Walking a two-helix minibinder across ribosome-binding factor A

The surface at issue lies on bacterial ribosome-binding factor A, a small protein that helps the small ribosomal subunit mature. It is assembled from two target helices, neighbouring strands and a few loop residues, and it mixes greasy patches with charged and polar ones. The binder is a 70-residue minibinder: a long helix 1, a short acidic loop and a long helix 2. All the effects on binding described here come from a structure prediction model; none has been measured at the bench.

Target sequence: MRGHKHERIESRLVKEISYLILRSIKDPRIQGVHVVSVKLSPDHHLARVYYSTLNESSDVADVQRGLDSAKGFMRSEIRKTLPLKVIPEIAFFFDPSIREGDRILGILRELDKEKQKPPQP

Starting binder sequence: DEERKEIIKILKKIIKKILRFLKNLVKLIIKLAANGDDDEDVRKRLRYLFQINRKKFKQLLKAYLKVKKQ

On the target, the first helix offers V14, K15, Y19, L22 and R23. The strands contribute H34, V35 and V36, with L54 in a loop nearby. The second helix presents I98, G101, D102, I104, L105 and L108. The starting binder has no pose predicted with confidence, so its contacts cannot be read. Each trial edits the incumbent, meaning the best design so far.

Trial 1 makes the edit D37Y in the binder's loop. It is predicted to leave the stability of the complex about unchanged, and the incumbent stays. The edit swaps a small acid for a large aromatic ring, but neither version has a pose reliable enough to show what residue 37 touches, so the contacts offer no explanation.

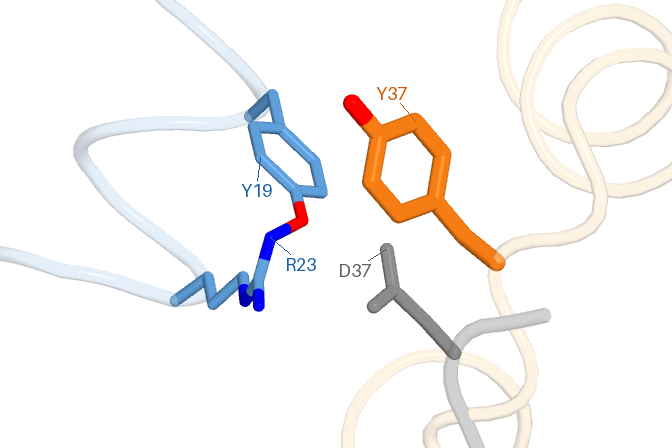
Binder edit D37Y, old side chain gray and new one orange, with target residues Y19 and R23 in blue. Dashes in these pictures mark polar contacts in a single prediction; the text counts only contacts that most of the models share.

Trial 2 makes the edit D39S, also in the loop. The complex is predicted to be neither stabilized nor destabilized to any clear degree, so the starting sequence remains the incumbent. S39 keeps no lasting contact with the target. Serine gives up aspartate's negative charge, and the prediction registers little effect from that here.

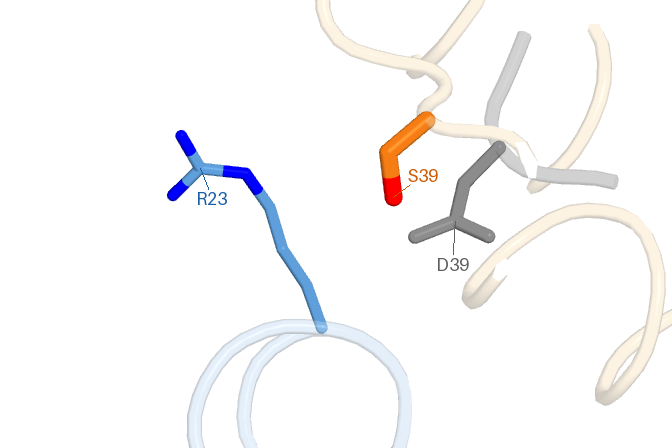
Binder edit D39S near target residue R23.

Trial 3 returns to the loop with D37E. Predicted stability is again about the same, and the edit is not carried forward. E37 does hydrogen-bond to the target's Y19 and rest against it, while the old D37 has no readable pose for comparison. Glutamate keeps the acid's charge and adds only a little length, which may be why so little changes.

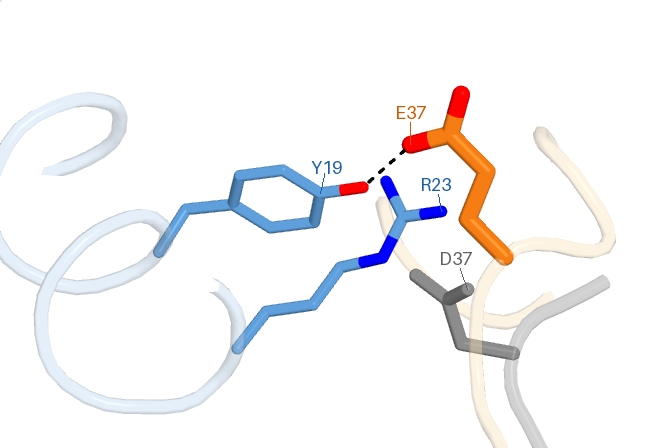
Binder edit D37E beside target residues Y19 and R23.

Trial 4 makes the edit N24D in helix 1. It, too, is predicted to have no clear effect on the stability of the complex, and N24 stays. The edit puts a negative charge where there was a neutral polar group, but with no dependable pose before or after, the contacts cannot say what that charge meets.

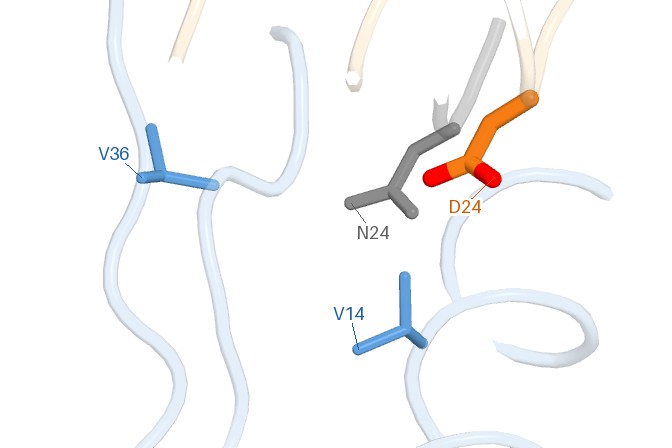
Binder edit N24D, with target residues V14 and V36.

Trial 5 makes the edit N53F in helix 2. It is predicted to stabilize the complex, and F53 is carried forward in a new incumbent. N53 had no readable contacts; F53 lies against the target's H34, L54 and I98. A plausible reason is that a large aromatic side chain suits this partly greasy spot better than a small polar one.

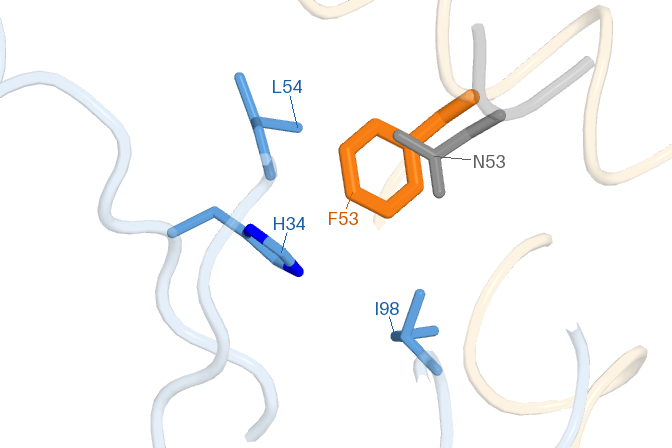
Binder edit N53F against target residues H34, L54 and I98.

Trial 6 combines N35R + F53Y + Q59M. Together they are predicted to stabilize the complex further, and all three are carried forward. At the end of helix 1, residue 35 has no steady target contact before or after. In helix 2, Y53 keeps the contacts of F53 and adds a hydrogen bond to the target's H34, while M59 touches the target's L105 just as Q59 did. Elsewhere, the binder's N24 loses its contact with the target's V14, and the binder's K31 comes near the target's K15, a like charge. The new hydrogen bond may help, but the trial cannot divide the credit among the three edits.

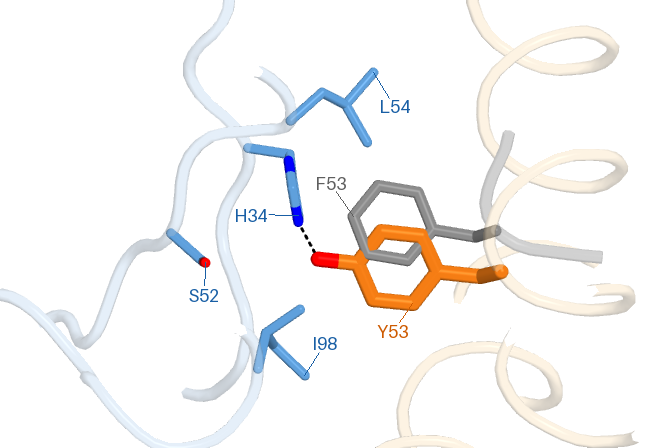
Binder edit F53Y near target residues H34, S52, L54 and I98.

Trial 7 makes the edit M59E in helix 2. The predicted stability of the complex hardly moves, and M59 is kept. M59 sits against the target's L105, whereas E59 makes only marginal contact with it. Charged glutamate is a poorer partner for leucine, yet the small cost suggests that this one contact carries little weight.

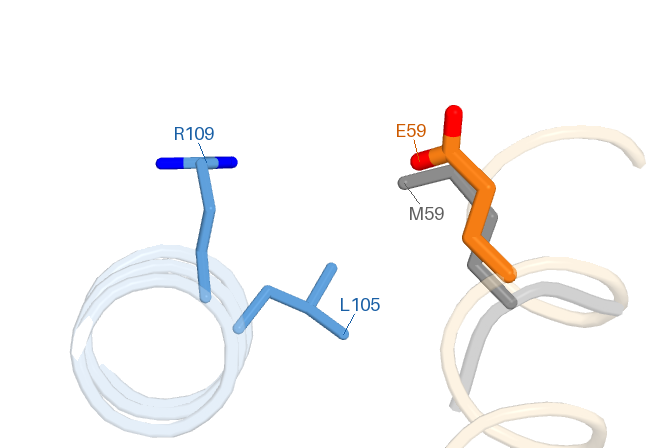
Binder edit M59E beside target residues L105 and R109.

Trial 8 combines L22I + Y53F + L60A, the first in helix 1 and the others in helix 2. The set is predicted to destabilize the complex strongly, and none of it is kept. In the incumbent, L22 has no steady target contact, Y53 bonds to the target's H34, and L60 lies against the target's G101 and L105. The variant has no confident pose. Alanine's smaller size, which takes greasy bulk away at position 60, is a possible contributor, but the three edits are not separated.

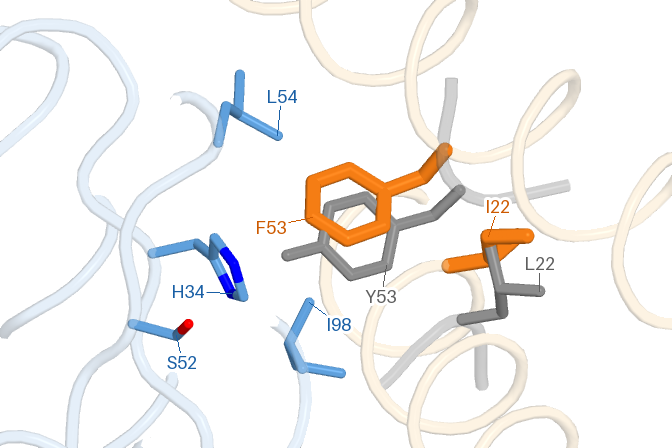
Binder edits Y53F and L22I, with target residues H34, S52, L54 and I98.

Trial 9 makes the edit L49F in helix 2. It is predicted to destabilize the complex, and L49 stays in the incumbent. L49 touches the target's H34 and L54; F49 keeps L54, loses H34 and reaches the target's L22 instead. Both side chains are greasy, so the likelier problem is the size of the ring.

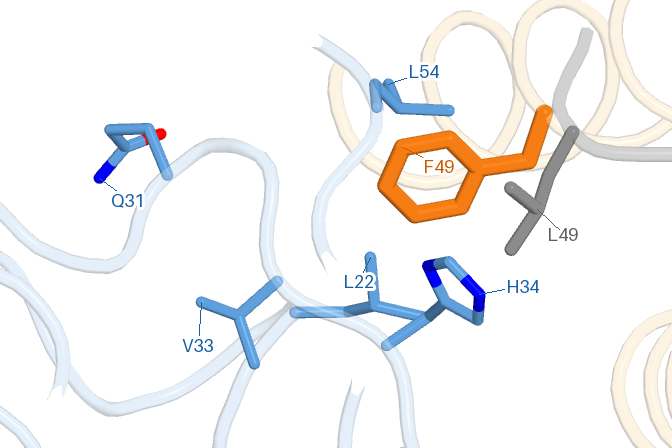
Binder edit L49F among target residues L22, Q31, V33, H34 and L54.

Trial 10 makes the edit V42M at the start of helix 2. The complex is predicted to be about as stable as before, and V42 remains. V42 rests on the target's L22 and R23, while M42 keeps only R23, and the binder's D39 also loses its contact with R23. Since both versions are greasy and still meet R23, the position seems to tolerate the change.

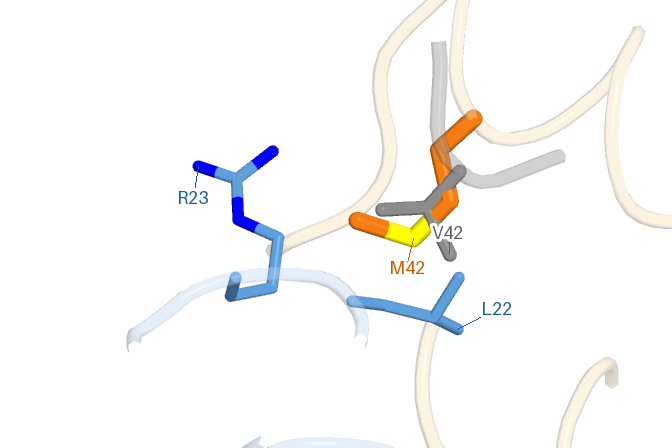
Binder edit V42M beside target residues L22 and R23.

Trial 11 combines I18V + K56A + M59L. The combination is predicted to destabilize the complex strongly, and the incumbent is unchanged. In the incumbent, I18 on helix 1 touches the target's I98; on helix 2, K56 touches I98 and forms a salt bridge with the target's D102, and M59 meets L105. The variant's own pose is not confident. Alanine cannot carry lysine's positive charge, so losing the pairing with D102 may matter, though no single edit can be blamed.

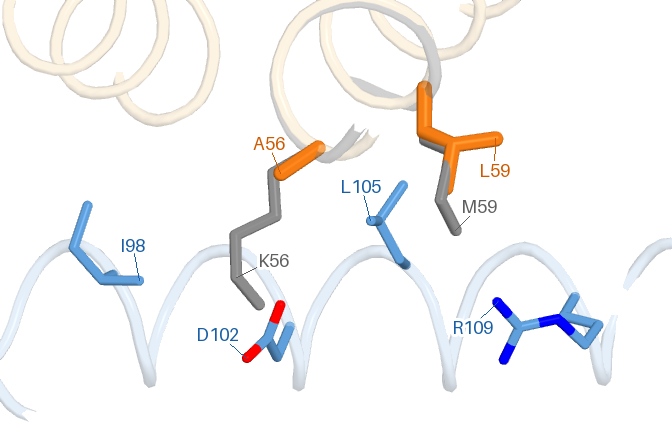
Binder edits K56A and M59L, laid onto the earlier design's pose, near target residues I98, D102, L105 and R109.

Trial 12 combines I14M + Y53I + K56V. This set is also predicted to destabilize the complex by a large margin, and nothing is carried forward. Before the edits, I14 on helix 1 touches the target's E100 and G101, Y53 bonds to H34, and K56 pairs with D102. The variant again lacks a confident pose. Isoleucine cannot make tyrosine's side-chain hydrogen bond and valine has no charge, so either loss could contribute, but their shares are unknown.

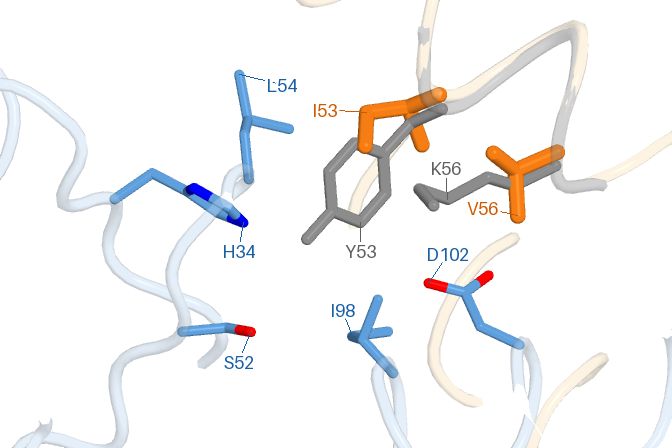
Binder edits Y53I and K56V, laid onto the earlier design's pose, near target residues H34, S52, L54, I98 and D102.

Trial 13 combines L11I + D37R + V67T. Taken together, they are predicted to leave the complex about as stable as it was, and the incumbent stands. On helix 1, I11 keeps the target's I104 and adds L108. In the loop, D37 gives up a salt bridge with the target's R23, while R37 hydrogen-bonds to Y19 and lies against it. Late in helix 2, T67 almost loses V67's contact with L108. Gains and losses may offset one another, which would fit the flat result.

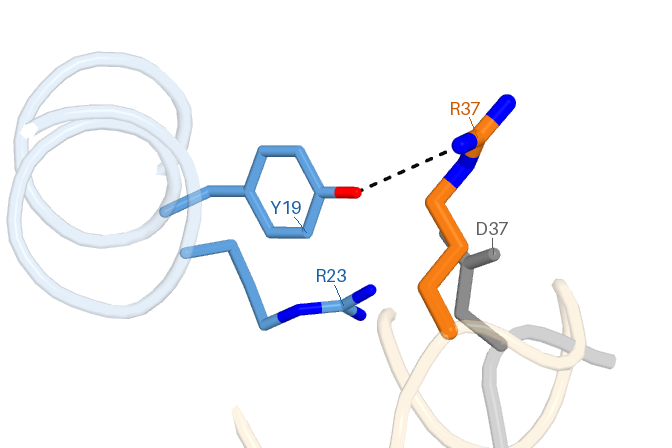
Binder edit D37R beside target residues Y19 and R23.

Trial 14 makes the edit I52F in helix 2. It is predicted to stabilize the complex strongly, and F52 joins the incumbent. I52 touches the target's L54; F52 keeps that contact and adds I98. Contacts from the binder's I10 and I14 to the target's E100 and G101, and from D39 to R23, drop away. The larger greasy surface of phenylalanine is a reasonable explanation for the gain.

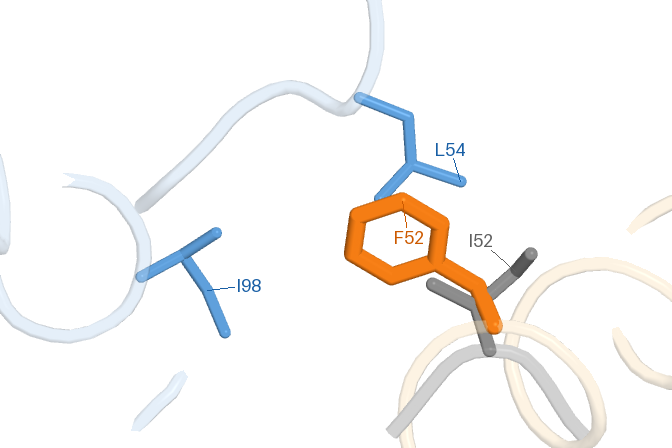
Binder edit I52F against target residues L54 and I98.

Trial 15 makes the edit L49N in helix 2. It is predicted to destabilize the complex strongly, so L49 is retained. L49 touches the target's H34 and L54; N49 keeps only a trace of contact with L54. The binder's Y53 picks up L54, but F21 loses V36, K31 loses K15 and F52 loses I98. A polar amide is probably a poor replacement for leucine in this greasy spot.

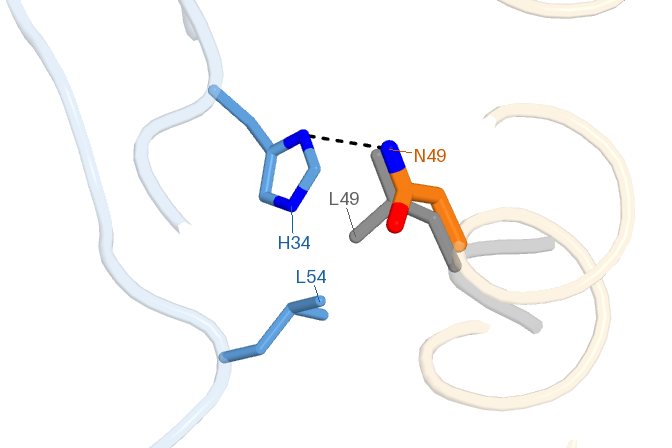
Binder edit L49N near target residues H34 and L54.

Trial 16 combines I14M + N24T + L25Y, all in helix 1. The trio is predicted to destabilize the complex strongly, and the incumbent is kept. I14 touches the target's S97 and E100, while M14 touches G101 instead. T24 keeps N24's contact with V14, and residue 25 has no steady contact in either version. The binder's K31 and L60 also lose contacts, with K15 and G101. The altered contacts at position 14 are a possible cause, but this trial alone cannot single them out.

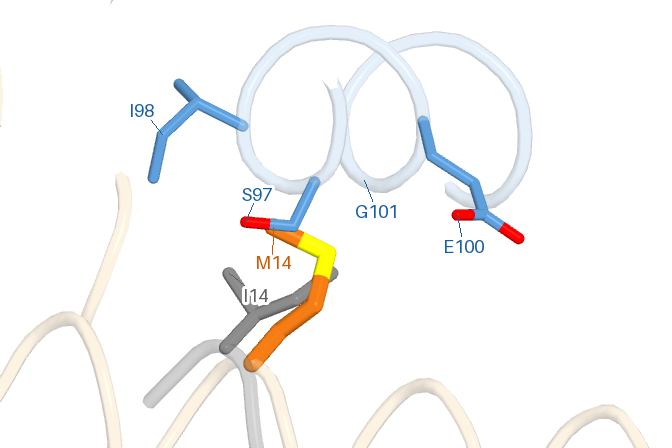
Binder edit I14M near target residues S97, I98, E100 and G101.

Trial 17 makes the edit I14M by itself. It is predicted to destabilize the complex strongly, and I14 stays. M14 keeps the target's S97 and E100 and even adds G101, while the binder's K31 gains Y19. The contacts therefore do not explain the loss. They do show that counting neighbours is not enough, and that this edit alone could account for much of the drop in trial 16.

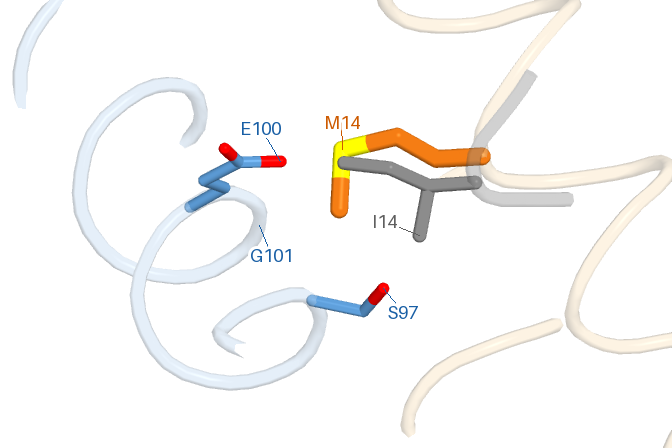
Binder edit I14M beside target residues S97, E100 and G101.

The best design overall is the incumbent from trial 14. It differs from the start by N35R + I52F + N53Y + Q59M, it is predicted to be far more stable in complex than the start, and its modelled interface is confident.

Final binder sequence: DEERKEIIKILKKIIKKILRFLKNLVKLIIKLAARGDDDEDVRKRLRYLFQFYRKKFKMLLKAYLKVKKQ

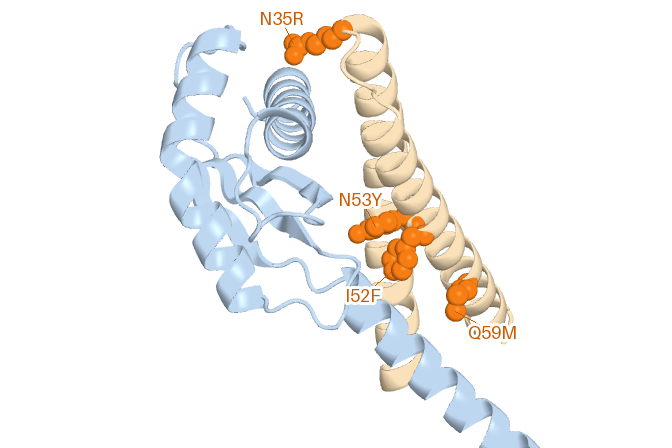
The whole final complex, target pale blue and binder pale orange, with the side chains that differ from the start as orange spheres.

What the predictions favor for this target is a greasy centre framed by matched charges. The clearest lessons come from helix 2. Position 52 favors a large aromatic side chain, F52, against the target's L54 and I98. Position 53 also favors an aromatic over asparagine; tyrosine adds a hydrogen bond to H34, although its advantage over phenylalanine was never isolated. Position 49 wants leucine: phenylalanine is predicted to be worse and polar asparagine much worse.

On helix 1, keep I14, since methionine is predicted to be costly even when the contacts look intact. I7, I10 and L11 supply greasy contacts to the target's I104, and I18 does the same for I98. Keeping K56 opposite the target's D102 and L60 against G101 and L105 is prudent, but their edits were tested only in company, so the evidence is suggestive.

Other places look more forgiving. Loop position 37 accepts acidic, aromatic or basic side chains with little predicted change, position 42 accepts valine or methionine, and position 59 accepts methionine or glutamate. The things to avoid are polar groups at position 49, swaps at position 14 that merely look conservative, and bundled edits that remove greasy bulk or lysine's charge from the centre of helix 2.